# Mutating a minibinder against a Verrucomicrobiota toxin-antitoxin repressor

The target is the cytotoxic translational repressor of a toxin-antitoxin stability system from Verrucomicrobiota, possibly a single domain of it.

Target sequence: MSDRRRHYESHLSSAAAAFVIGLPRCKQRLVLDLADQLAAHPFQVSDYRETDAAGRMVENLLCDGYLFSYWVDHASREVRITDIIKI

Starting binder sequence: SVREFLRRLAEEVARDFRAKGEDITGVVKLFLKGEVPKDIESQEAYLGLLIMLIKKVAEARKEGLEELAEEAFKIIRERRRRVMEEMRKLQ

Structure prediction before any mutation:
């Protein structure tokens, strides 16, 4: 794919990956596409923010019925998705 | 019960908004009655309530209330669907 994907990429934690694997195939594709969209817009304003135990600012964004919890690692240019919940 | 759980969380959210100078008591009342608003201003406030409820329920899930949180998410999802449907009628 193009230069835009090389700027920021999505990274799913083990917990987020397990969530995706547990979905029906069509929903797996949807959720993975949403994860890529998060990486395409690393500076977007999320619905709410929380600080985790490590002191990182975790973004929380509701997309198409899925709540993505993630933090943006600007040094590595990754959107690190730590949790996904079906709402 | 999930009803009492959501009532307590909705009251917490109402207090949080009031601390910021915003009174959402009207939409909280509608939420607790199982209703959705029909006017756009209330609909926007209602969606804000639902987002903050999602936050509170997600926090409770992390603290071990998984079954209760799942039940609460089902209710919130149903209300979001209904309010979004009402908003489409105005557009």
């Amino acid at each position: 794919m193009s230069d835009r994907r090389r700027h920021y990429e999505s990274h799913l934690s083990s917990a987020a990956a397990a969530f995706v694997i547990g979905l029906p195939r069509c929903k797996q594709r949807l959720v993975l596409d949403l994860a890529d969209q998060l990486a395409a817009h690393p500076f977007q304003v999320s619905d709410y923010r929380e600080t985790d135990a490590a002191g990182r600012m975790v973004e929380n964004l509701l997309c198409d019925g899925y709540l993505f919890s993630y933090w943006v690692d600007h040094a590595s240019r990754e959107v690190r998705i730590t949790d996904i919940i079906k709402i | 019960s999930v009803r009492e759980f959501l009532r307590r969380l909705a009251e917490e959210v109402a207090r949080d908004f009031r601390a910021k100078g915003e009174d959402i008591t009207g939409v909280v009342k509608l939420f607790l009655k199982g209703e959705v608003p029909k006017d756009i201003e209330s609909q926007e406030a209602y969606l804000g309530l639902l987002i903050m409820l999602i936050k509170k329920v997600a926090e409770a899930r992390k603290e071990g209330l998984e079954e209760l949180a799942e039940e609460a998410f089902k209710i919130i999802r149903e209300r979001r669907r209904r309010v979004m449907e009402e908003m489409r009628k105005l557009q």

All structures and outcomes here are computational predictions, and none comes from an assay.

## Binder helices 2 and 3

Bottom line on K33G: poorer predicted binding than the starting design. Binder position 33, in helix 2, has no stable contact with the target as either lysine or glycine, so the contacts do not explain the loss. Glycine tends to destabilize helices, which may be the cost here. The starting design remains the parent sequence.

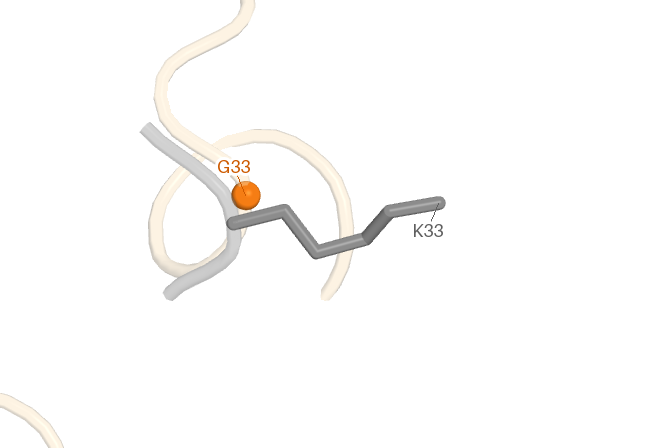
Close-up of K33G, with no target residue near enough to draw; in the close-ups the old side chain is gray, the new one orange and target residues blue. Dashes in these pictures mark polar contacts in a single prediction; the text counts only contacts that most of the models share.

Probably, I51H leaves the binder holding the target far less tightly. In the parent sequence, I51 of helix 3 rests against target strand residues D47 and L62. The mutant cannot be placed reliably on the target, so its contacts are unknown. A polar, flat imidazole may be a poor substitute for an aliphatic side chain in this spot. I51 stays.

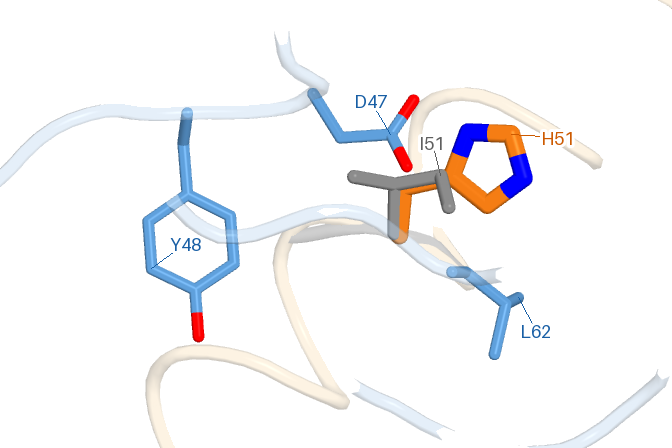
I51H laid onto the earlier design's pose, with target D47, Y48 and L62.

The predicted change in binding for A58L is a large increase. Binder A58, in helix 3, only grazes target Y48 and I85, whereas leucine sits firmly against I85, and the pose shifts. Binder F17 and I51 now meet target Y48, and binder L47 meets target D47. Binder K55 leaves Y48, and two like-charge pairings disappear: binder E59 with target E50, and binder R77 with target K86.

The longer reach to I85 and the resettled interface probably both contribute. This mutant becomes the parent sequence.

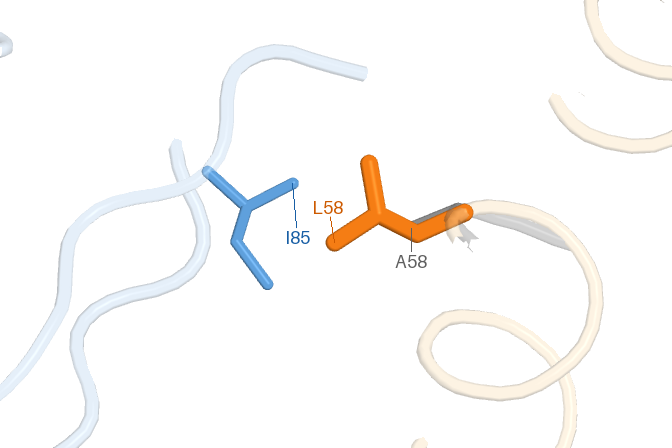
A58L beside target I85, with the old binder laid onto the new pose.

## The binder side chain near target K86

Bottom line on R61A: predicted binding is about the same. Binder R61, in helix 3, hydrogen-bonds to the backbone of target K86, and alanine makes no lasting contact. That bond therefore looks dispensable in this parent sequence. The mutation is not carried forward.

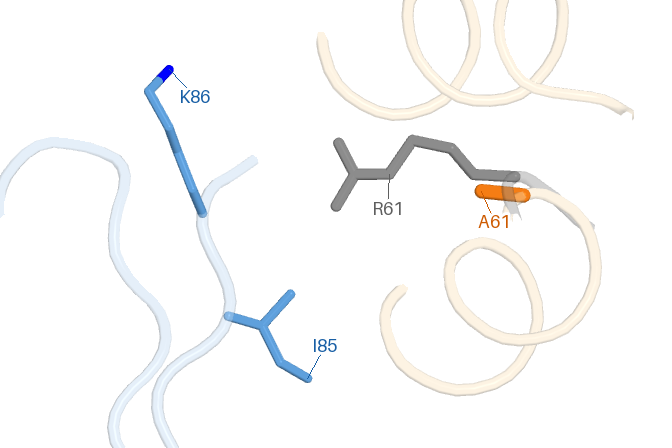
R61A with target I85 and K86.

R61L probably leaves the binder holding the target less tightly. Leucine also gives up the bond to the target K86 backbone and finds nothing to replace it. Since alanine loses the same bond without penalty, the cause more likely lies in leucine itself, perhaps as bulk with no partner. R61 stays.

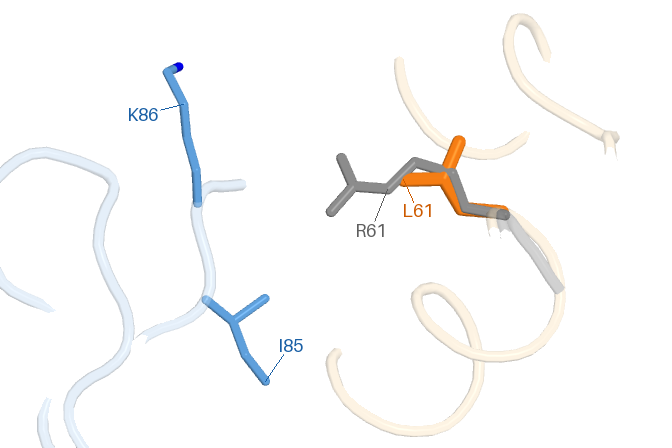
R61L with target I85 and K86.

## Around target Y48, I87 and E50

For F17I, the prediction is a large decrease in binding. Binder F17, in helix 1, lies against target Y48, but isoleucine does not keep that contact. Binder I54 also loses touch with target L67. The phenyl ring presumably offers the tyrosine a reach and a broad face that a shorter, branched side chain lacks. The parent sequence keeps F17.

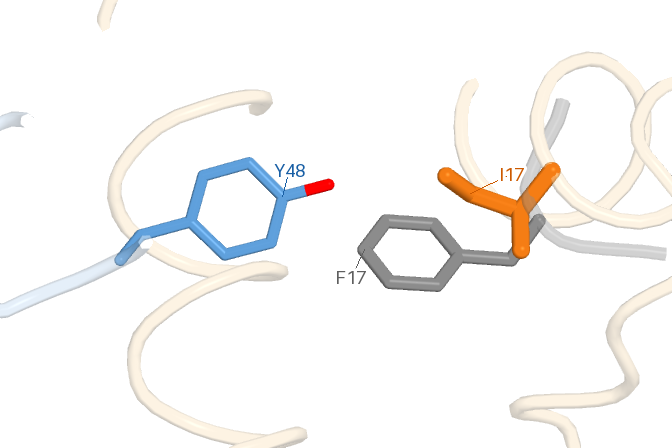
F17I with target Y48.

Bottom line on F73M: much poorer predicted binding. Binder F73, in helix 4, leans on I87, a loop residue at the target's C-terminus. With methionine, no dependable arrangement of the complex emerges. Methionine is also hydrophobic, so the result suggests that the ring's shape or rigidity matters beyond simple greasiness. F73 is retained.

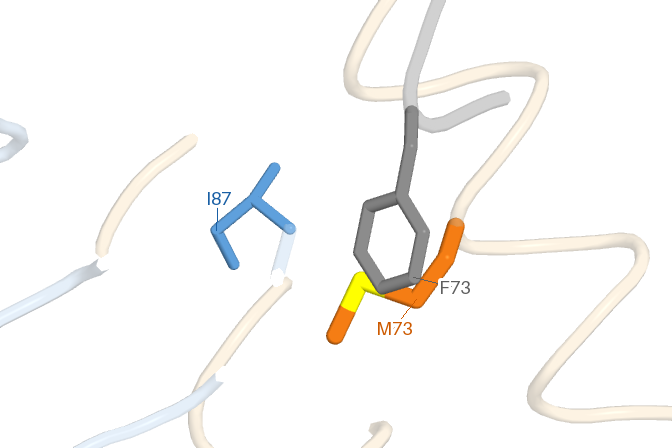
F73M with target I87.

In all likelihood, K55N leaves the binder gripping the target far less tightly. Binder K55, in helix 3, forms a salt bridge with target E50 and a hydrogen bond with target N60. The mutant's pose is too uncertain to read contacts from. Asparagine is neutral and shorter, so it cannot form the salt bridge and may not reach either partner. K55 stays.

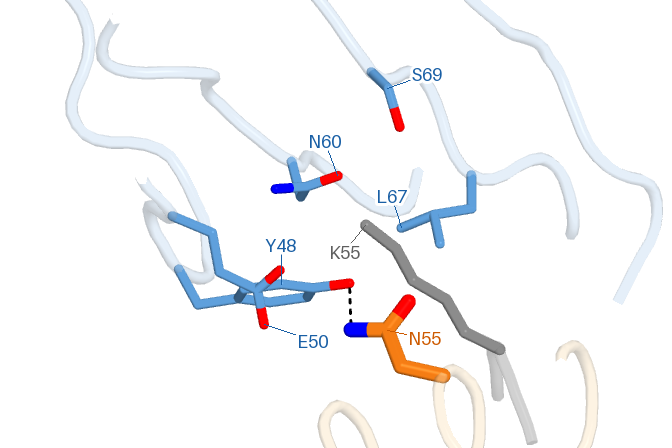
K55N with target Y48, E50, N60, L67 and S69.

## Around target D47 and L62

The computed change in binding for R80Y is an increase. Binder R80, in helix 4, lies against target D47 and L62, with a salt bridge to D47 and a hydrogen bond to the L62 backbone. Tyrosine keeps both packing contacts and the backbone bond, and trades the salt bridge for a hydrogen bond to D47. Elsewhere, binder I54 gains contact with target I85, and binder R61 loses its bond to the target K86 backbone.

A rigid ring tipped with a hydroxyl may serve this mixed polar and nonpolar patch better than flexible arginine. The mutant, carrying L58 and Y80, becomes the parent sequence.

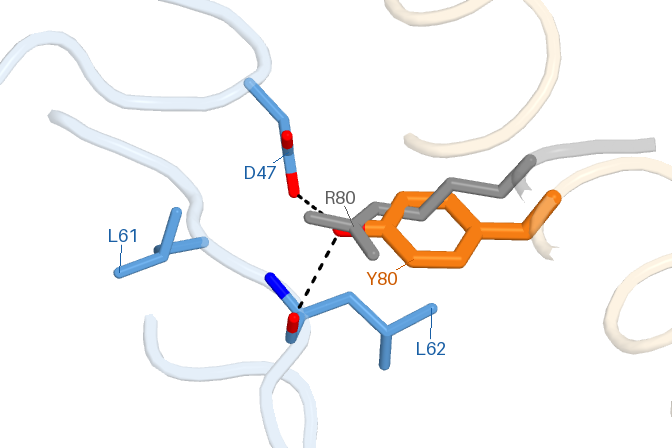
R80Y with target D47, L61 and L62.

Bottom line on I51Q: far poorer predicted binding. By now binder I51 nestles among target D47, Y48, N60 and L67. Glutamine, like histidine before it, leaves the complex without a trustworthy pose. Although several neighbors are polar, the site seems to want a nonpolar side chain, perhaps because an enclosed polar group cannot find hydrogen-bond partners. I51 stays.

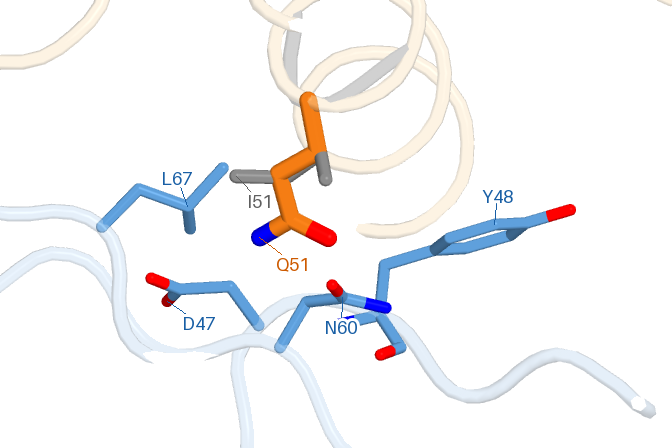
I51Q laid onto the earlier design's pose, with target D47, Y48, N60 and L67.

## The target's C-terminal end

Probably, R61H leaves the binder much less tightly attached. In the current parent sequence, binder R61 only brushes target K86, and histidine has no persistent contact. So small a change in contacts does not account for so large a drop. R61 is kept.

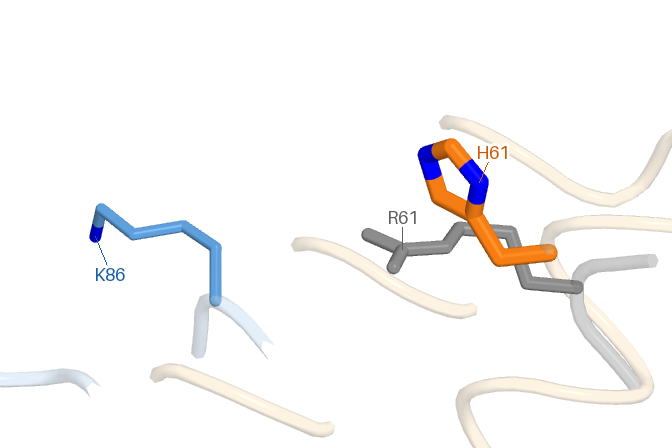
R61H with target K86.

The expected change in binding for R61E is a large decrease. Arginine's faint contact with target K86 gives way to a complex that cannot be modelled with confidence. An acid might seem a good match for a nearby lysine, but the prediction offers no support for that. With alanine tolerated earlier and leucine, histidine and glutamate all costly, position 61 seems sensitive to what replaces the arginine, for reasons the contacts leave open. R61 stays.

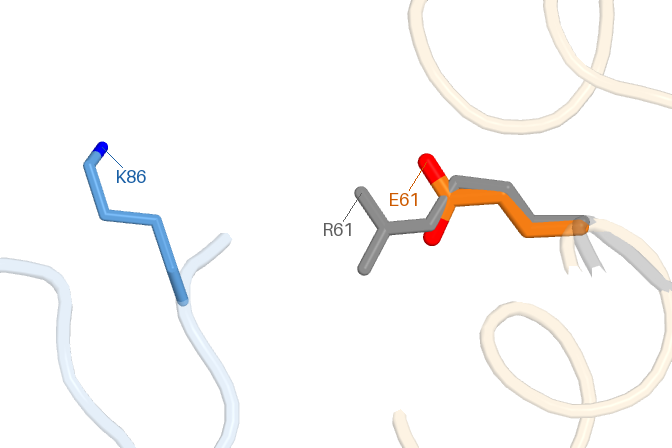
R61E laid onto the earlier design's pose, with target K86.

Bottom line on L58H: greatly improved predicted binding. Histidine at binder position 58 sits against target I85, as leucine does. Binder R61 recovers its hydrogen bond to the target K86 backbone, while binder I54 loses contact with I85.

The recovered bond is a doubtful explanation, given how little R61A changes in an earlier parent sequence. A partly polar side chain may suit this spot better, but the contacts do not settle it. The mutant, with H58 and Y80, is the new parent sequence.

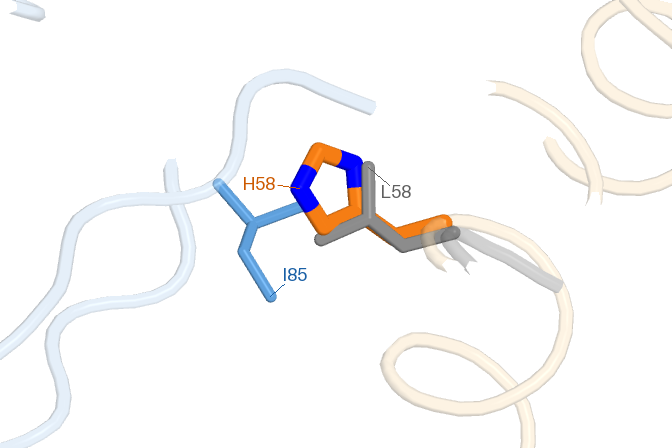
L58H with target I85.

H58N probably leaves the binder holding the target just as tightly. Asparagine keeps the contact with target I85, and binder I54 touches I85 again, so the imidazole ring appears unnecessary. Across the residues tried at position 58, reaching I85 seems to help, and the two polar side chains fare best. With no clear gain from asparagine, H58 stays.

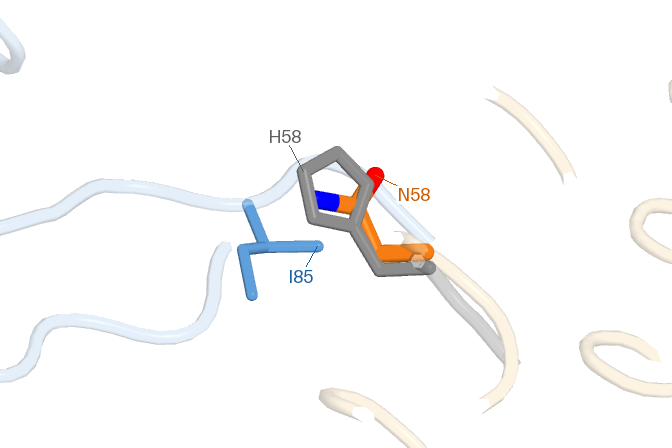
H58N with target I85.

## The isoleucines of binder helix 3

For I51V, the model predicts essentially no change in binding. Valine still meets target Y48, N60 and L67 but no longer D47. Binder I54 picks up target I85, and binder Y80 loses its bond to the target L62 backbone. Set beside histidine and glutamine, this suggests that a branched, nonpolar side chain matters more than its exact length. The parent sequence keeps I51.

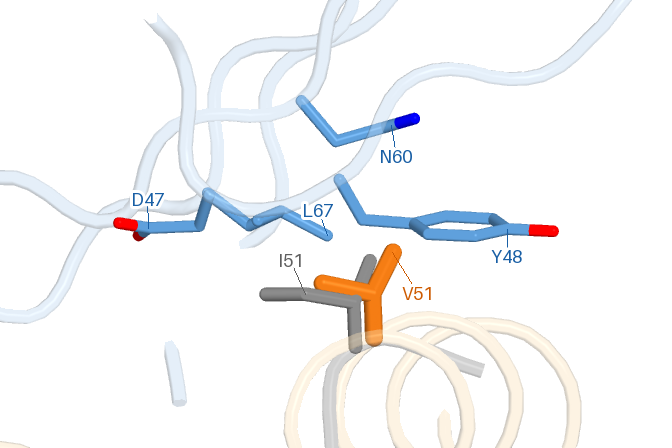
I51V with target D47, Y48, N60 and L67.

Bottom line on I54V: predicted binding is largely unaffected. Binder position 54 contacts target L67 and I87 with either side chain. Isoleucine's extra carbon apparently adds little to this hydrophobic cluster. The mutation is not carried forward.

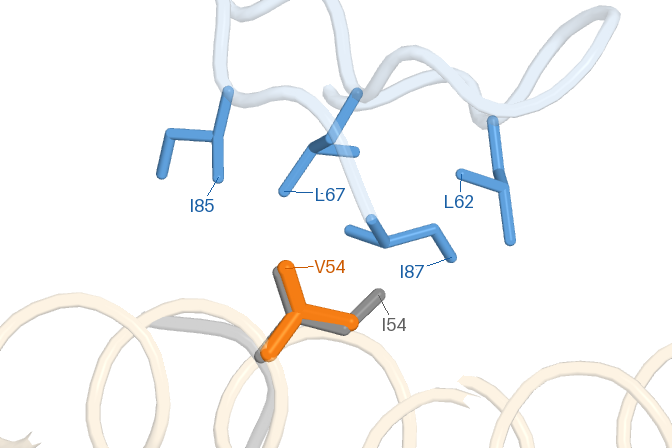
I54V with target L62, L67, I85 and I87.

## Binder helix 4

Probably, Y80M leaves the binder holding the target less tightly. Binder Y80 lies against target D47 and L62 and hydrogen-bonds to both D47 and the L62 backbone. Methionine retains only the packing with L62, and a regained contact between binder I54 and target I85 does not compensate. Arginine and tyrosine both engage D47, so that interaction may be much of what methionine lacks. Y80 stays.

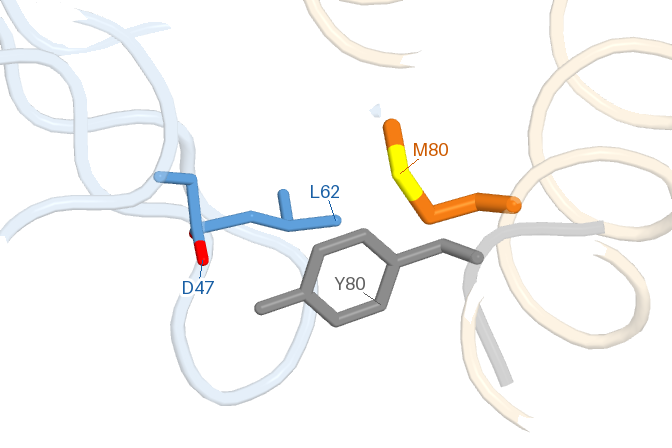
Y80M with target D47 and L62.

The predicted change in binding for F73K is a decrease. Lysine at binder position 73 keeps phenylalanine's contact with target I87 and adds a hydrogen bond to the target K86 backbone, while binder R61 loses its own bond to that backbone. One bond thus replaces another, and the ring is gone. As with methionine, a flexible chain seems to cover I87 less well than phenylalanine. The parent sequence is unchanged.

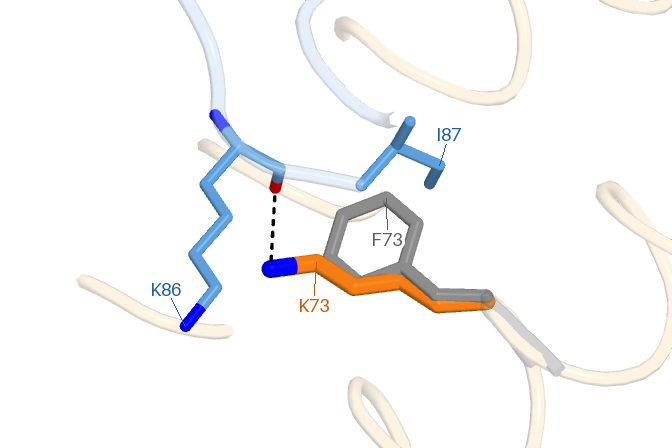
F73K with target K86 and I87.

## What the target wants from a binder

The best design overall is the L58H mutant, which differs from the start by A58H and R80Y. Its predicted binding is far better than that of the starting design, and its interface is modelled with confidence.

Final binder sequence: SVREFLRRLAEEVARDFRAKGEDITGVVKLFLKGEVPKDIESQEAYLGLLIMLIKKVHEARKEGLEELAEEAFKIIRERYRRVMEEMRKLQ

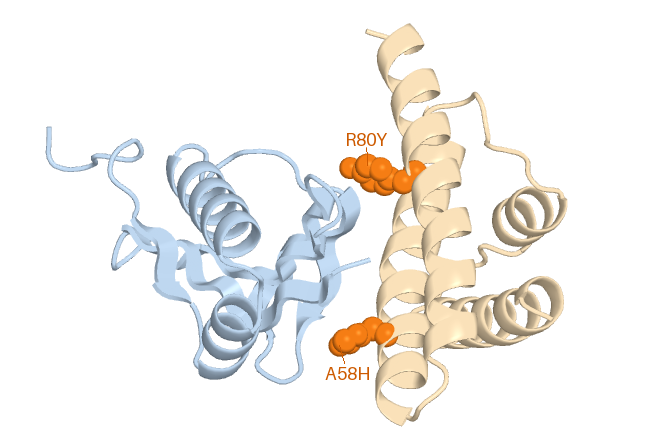
The whole final complex, with the target pale blue, the binder pale orange and side chains that differ from the start as orange spheres.

The predictions favor a binder that lays helix 3 against the target's strands, supported by helices 1 and 4. At the center, they favor branched, nonpolar side chains at binder position 51, against target Y48, N60 and L67, and at position 54, against target L67 and I87. Isoleucine or valine serves at either, tested one at a time. Binder position 55 does well with lysine, which reaches target E50 and N60. Position 58 does best with histidine or asparagine against target I85, ahead of leucine and well ahead of alanine.

Around that center, the predictions favor aromatic rings: binder F17 on target Y48, binder F73 on target I87, and binder Y80, which combines packing and hydrogen bonds at target D47 and L62. Binder K20 and M52 also contact target Y48, and binder R77 contacts target I87, but no mutation tests their importance.

The predictions argue against histidine or glutamine at binder position 51, asparagine at 55, glycine at 33, and the nonaromatic replacements tried at 17, 73 and 80. At binder position 61 they favor keeping arginine, tolerate alanine, and disfavor leucine, histidine and glutamate.